# Side-chain replacements in a minibinder against HypA

The target was the hydrogenase maturation factor HypA from Syntrophus aciditrophicus: MHELSLVSSILDIIEDYAAQDGFRRVNNLRLSCGRLSGVDLQCLRFAFEVLSRETRSEGATLEIDFLPIVISCLNCGEDTEVEYVEASCPECGSENVLLAGGTEELRLLELDVD

The starting design was a 65-residue minibinder: RKKVPLPDIEFKKLNLPPIETPEGKIIIYDAFEYDDLKSGYTIFIFFLILKGKKYKIKEKKIINQ

Predicted complex (target, then binder):
């Protein structure tokens, strides 16, 4: 995923909301990002700093909930955070598992503005 | 200061094949969509290359499947 493209899209949304709401400055942007989204948080933060310059979003804090990968076992019922996607439950070895968290999601949640 | 909720805007990534045109091959290297429930539109954002130049195209469509 290209972090510059994503930030460009985010800043467009912020500007649209500013036009409707009338706020002049963004202090904080909250978003959530699944680990499987392929987003590099360091690159995302850098892209945001660069693209926000001379806009109402310059200097805003970027608050990111980076959601861990979670394997949910249908055999033993355990939910386990894992570093990478596995085909089996880390606790009992069952292959009857599903991916319960850290998916490809990326969500914009809230602005703190002036 | 105030908090402005963004109505749970979720970006969905689109994977689109190249488009052949008489002017050249269009490569879509990023594309996203999200529903803006406040406006009633689905917003599409395309990032493409044509003849070595990059373009950003924004389209919208009324939410109605």
């Amino acid at each position: 995923m290209h972090e510059l493209s994503l930030v460009s899209s985010i800043l467009d949304i912020i500007e649209d909301y500013a036009a409707q709401d009338g706020f002049r400055r963004v202090n904080n942007l909250r978003l959530s990002c699944g680990r499987l989204s392929g987003v590099d948080l360091q690159c995302l933060r850098f892209a945001f700093e660069v693209l926000s310059r001379e806009t109402r979003s310059e200097g805003a804090t970027l608050e990111i909930d980076f959601l861990p990968i979670v394997i949910s076992c249908l055999n033993c019922g355990e939910d386990t955070e894992v570093e990478y996607v596995e085909a089996s439950c880390p606790e009992c070895g069952s292959e009857n598992v599903l991916l319960a968290g850290g998916t490809e999601e990326l969500r914009l949640l809230e602005l703190d503005v002036d | 200061r105030k908090k402005v909720p963004l109505p749970d805007i979720e970006f969905k990534k689109l994977n689109l094949p190249p488009i052949e045109t008489p002017e050249g091959k269009i490569i879509i290297y990023d594309a996203f969509e999200y529903d803006d429930l406040k406006s009633g539109y689905t917003i599409f954002i395309f990032f493409l290359i044509l003849k070595g130049k990059k373009y950003k195209i924004k389209e919208k469509k009324i939410i109605n499947q």

The site had two parts. The binder's first eleven residues ran alongside target L106 to V113, forming backbone hydrogen bonds, while its sheet lay against the target helix spanning H2 to D21. All structures and outcomes here were computed rather than measured, so experiments might disagree. Each design was compared with the best so far, called the template.

1. With F11L/K38H, predicted binding dropped sharply. Binder F11 had nestled among target L6, S9, I10, I13, L106 and L108, while binder K38 had grazed target Y17 and Q20. The variant could not be placed reliably, and this design alone could not separate the two replacements.

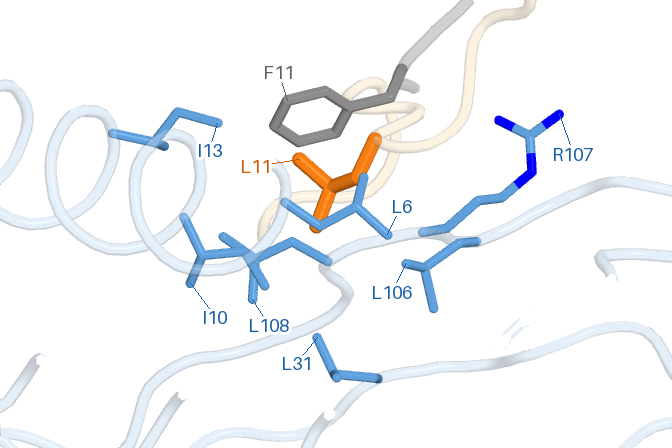
F11L near target L6, I10, I13, L106 and L108, with the old side chain gray, the new one orange and target residues blue. These views use one predicted model apiece and draw its polar contacts as dashes; the text counts only contacts that most of the models share.

2. With F11L alone, the modelled association seemed to improve, and this became the template. The smaller leucine kept the packing against target I13 and the backbone hydrogen bond to target L106, though other contacts lapsed. It may have fitted this hydrophobic patch more easily than a ring. The previous loss therefore pointed to K38H, alone or in combination.

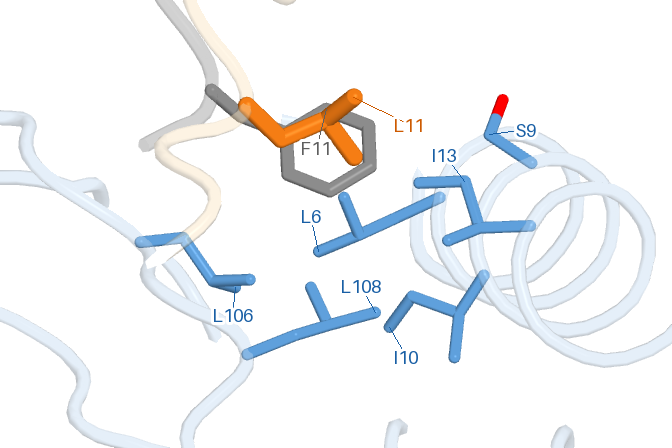
F11L among target L6, S9, I10, I13, L106 and L108.

3. The prediction placed E10Y below the template. Binder E10 had formed a salt bridge with target R107, whereas tyrosine rested against target E105. Losing the charge pair probably outweighed the hydrogen bonds gained elsewhere.

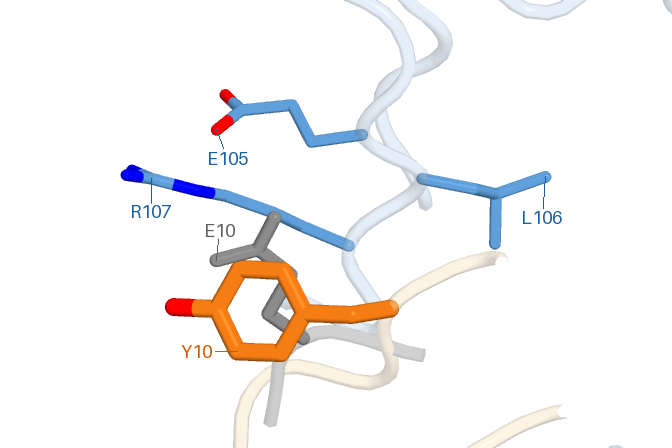
E10Y beside target E105, L106 and R107.

4. The R1Q/K58R variant was predicted to bind more favorably than the template and replaced it. Binder Q1 exchanged a salt bridge with target D112 for a hydrogen bond and lost contact with target N27. Binder R58 preserved the salt bridge to target D16. Neither replacement could be credited separately.

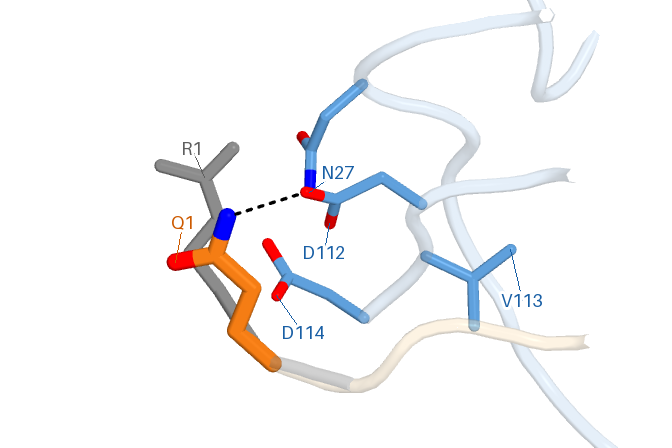
R1Q near target N27, D112, V113 and D114.

5. Given L11Y/Y34M, computed binding fell steeply. Both binder residues had leaned on target I13, one from a loop and one from the sheet, and no dependable complex emerged. A bulky, polar-tipped ring at 11 or the missing ring at 34 could have disturbed that shared packing.

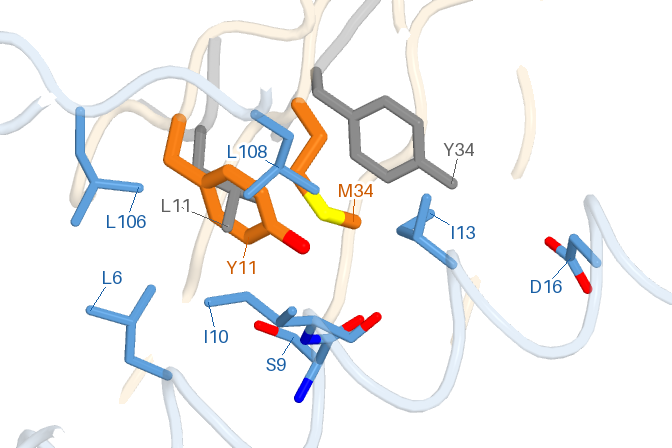
L11Y/Y34M near target L6, I13, D16, L106 and L108.

6. With E10S/F47Q, the predicted association deteriorated badly, leaving the binder's position uncertain. Serine could not supply the charge that had paired with target R107, and glutamine lacked the flat nonpolar face that had covered target S5 and S8. Either loss might have been responsible.

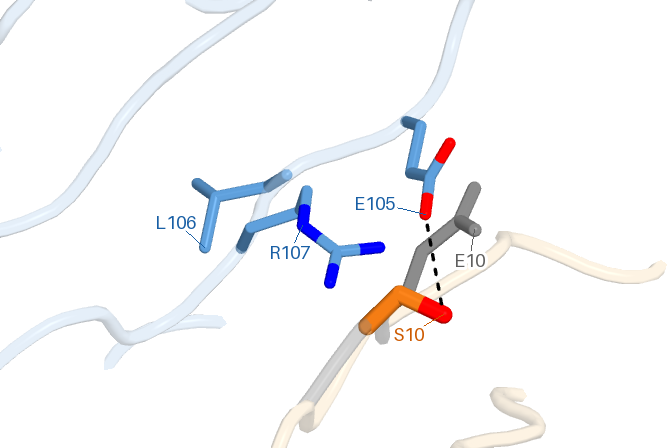
E10S beside target E105, L106 and R107.

7. Modelling put I9E far below the template. Binder I9 had lain against target I13 and Y17, with its backbone bonded to target L108. The variant had no trustworthy placement, plausibly because burying a carboxylate on this nonpolar surface would strip away its water without offering a countercharge.

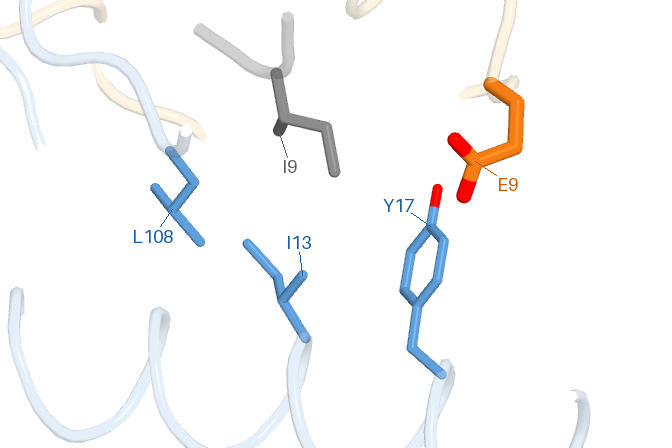
I9E laid onto the template's pose, near target I13, Y17 and L108.

8. The D8G variant was computed to bind more favorably and became the template. Binder D8 had formed a salt bridge with target R107, while glycine made no lasting contact. Binder P7 and I9 left target Y17, and I9 settled against target L108. Glycine's backbone freedom may have let the loop sit more comfortably, making this salt bridge expendable.

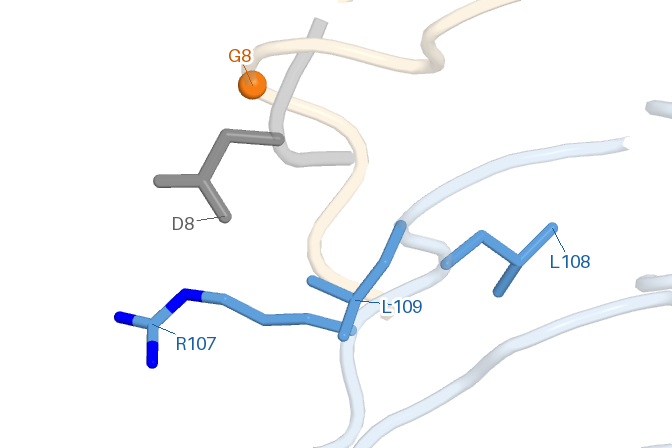
D8G beside target R107, L108 and L109.

9. With Q1Y/K3F, predicted binding dropped heavily. Binder Q1 had hydrogen-bonded to target D112, and binder K3 had touched target E110. Two aromatic rings perhaps suited this acidic stretch poorly, but without a reliable structure the cause remained open.

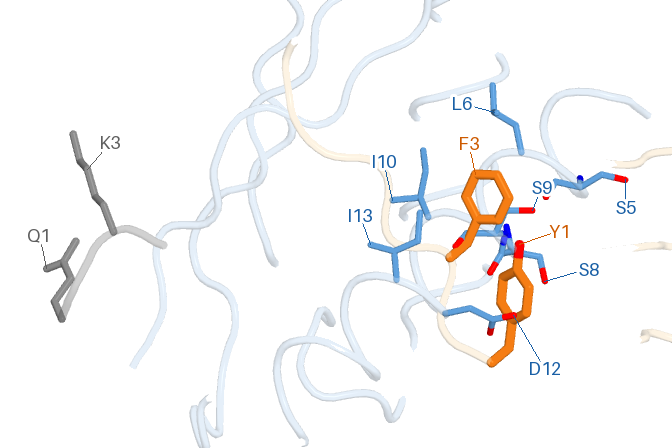
Q1Y/K3F laid onto the template's pose, with target S5, L6, S8, S9, I10, D12 and I13 drawn.

10. With L11I, the modelled association seemed to weaken. Isoleucine kept contact with target L6 and I13, left target S9 and added packing on target L106 and L108, while binder I9 lost its packing on L108. Branching close to the backbone may have shifted the loop, though the contacts gave no clear explanation.

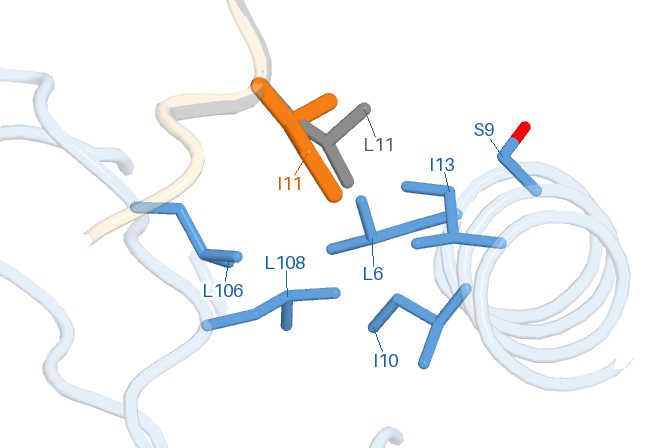
L11I among target L6, S9, I10, I13, L106 and L108.

11. The prediction placed V4I about level with the template, which was retained. Isoleucine preserved the backbone hydrogen bond to target L111 and reached target D21, F23 and V113. There appeared to be room for the extra carbon, but little reward for it.

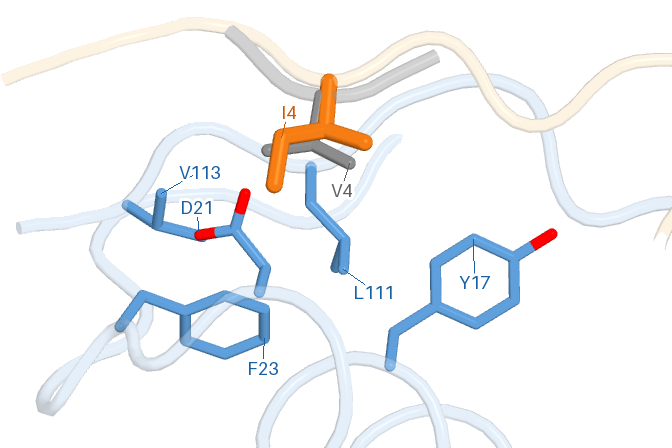
V4I near target Y17, D21, F23, L111 and V113.

12. The Q1N/K38R variant was predicted to bind more favorably than the template and was carried forward. The shorter amide at binder position 1 still hydrogen-bonded to target D112. Binder R38 lay against target Y17 and Q20, where lysine had only brushed Q20. Arginine's broad, flat tip may have helped, although its effect was not isolated.

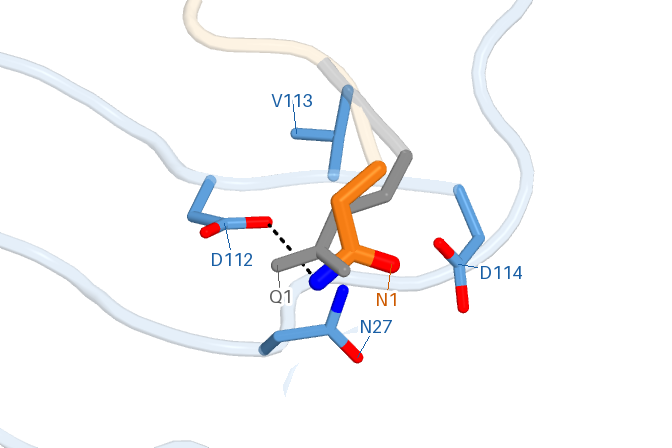
Q1N near target N27, D112, V113 and D114.

13. Given I43Y, computed binding rose, and the design became the template. Neither side chain at this binder sheet position touched the target consistently. Among other shifts, binder D36 gained packing and a hydrogen bond with target Y17, and binder L11 moved from target I13 to target L6. The benefit was presumably indirect.

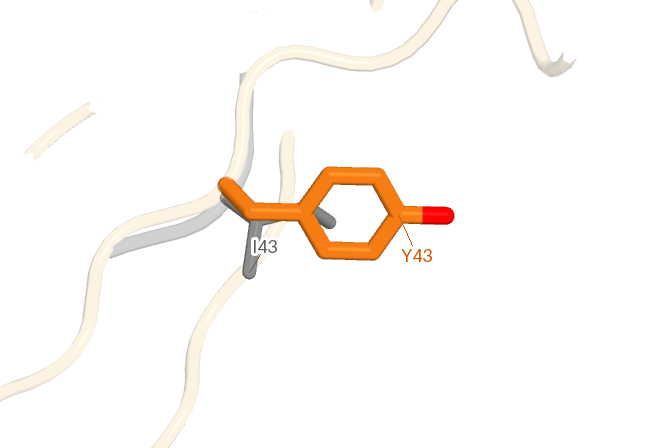
I43Y, with no target residue close enough to be drawn.

14. With R58L, the predicted association deteriorated severely, and no credible complex was obtained. Binder R58 had rested on target D12 and formed a salt bridge with target D16. This acidic face of the helix probably called for a positive charge, which lysine and arginine offered and leucine lacked.

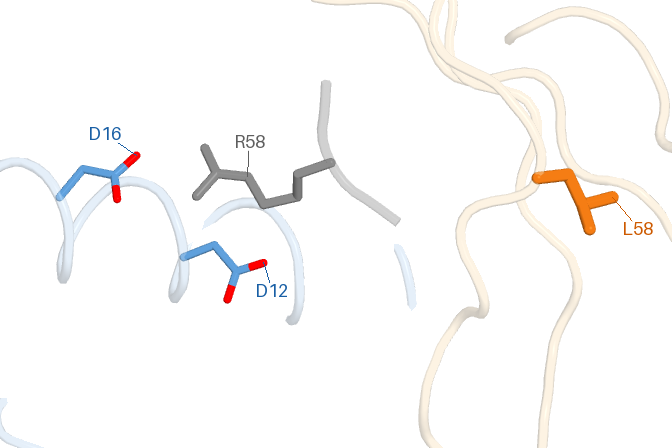
R58L laid onto the template's pose, beside target D12 and D16.

15. Modelling ranked D36P/R38F far below the template, with no settled binding arrangement. Both binder residues had touched target Y17, D36 with a hydrogen bond, and R38 had also paired with target D21. Proline may have distorted the strand, or the loss of those polar contacts may have mattered more.

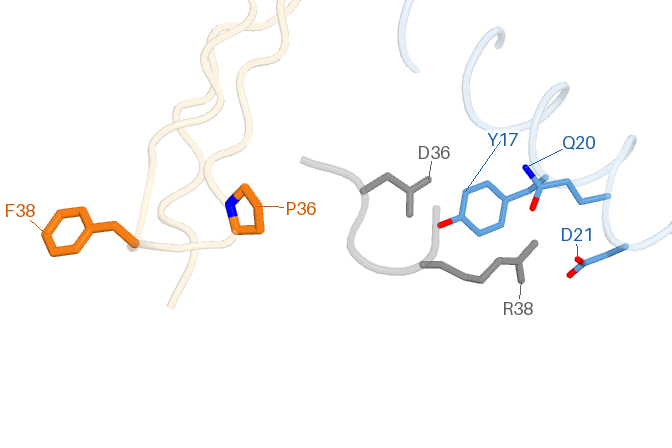
D36P/R38F laid onto the template's pose, near target Y17, Q20 and D21.

16. The N1D/E10R variant was predicted to bind far less favorably than the template. Binder D1 gained a backbone hydrogen bond to target V113, but lost target D112 and sat near the negative target D114. Binder R10 paired with target E105 but approached the positive target R107, formerly the partner of binder E10. Repulsion at either position could have explained the decline.

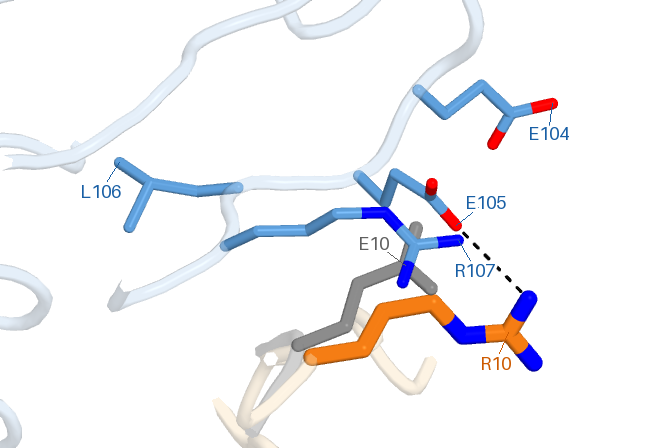
E10R beside target E104, E105, L106 and R107.

The best design was design 13, which carried R1N/D8G/F11L/K38R/I43Y/K58R and was predicted to bind far better than the start: NKKVPLPGIELKKLNLPPIETPEGKIIIYDAFEYDDLRSGYTYFIFFLILKGKKYKIREKKIINQ

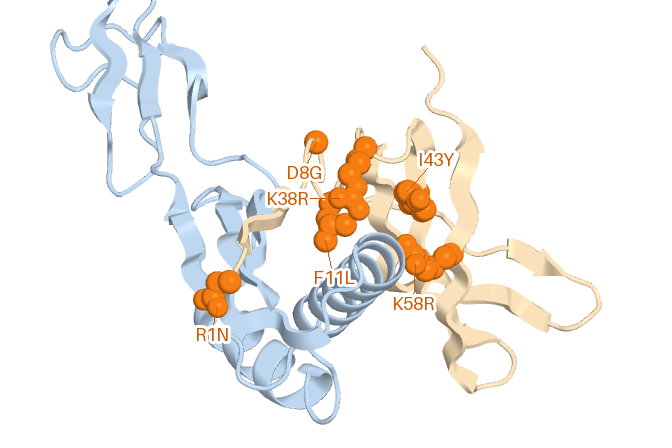
The final complex, with the target pale blue, the binder pale orange and side chains that differ from the start as orange spheres.

Overall, the predictions favored a binder whose positions 2, 4, 6, 9 and 11 made backbone hydrogen bonds along target L106 to V113. On the neighboring hydrophobic surface, they preferred isoleucine to glutamate at binder position 9, and leucine to phenylalanine or isoleucine at 11. Binder D30, F32, Y34, I45 and F47 covered the target helix, although none was tested alone.

The favored charges complemented the target: glutamate at binder position 10 for target R107, and a positive side chain at 58 for target D12 and D16. A neutral amide at binder position 1 and arginine at 38 featured in improved designs, but only within paired replacements. Binder G8 and Y43 each improved predicted binding without steady contact of their own. The predictions argued against removing the charge at binder position 10 or 58 and, less conclusively, against like-charge neighbors, aromatic rings at 1 and 3, and proline at 36.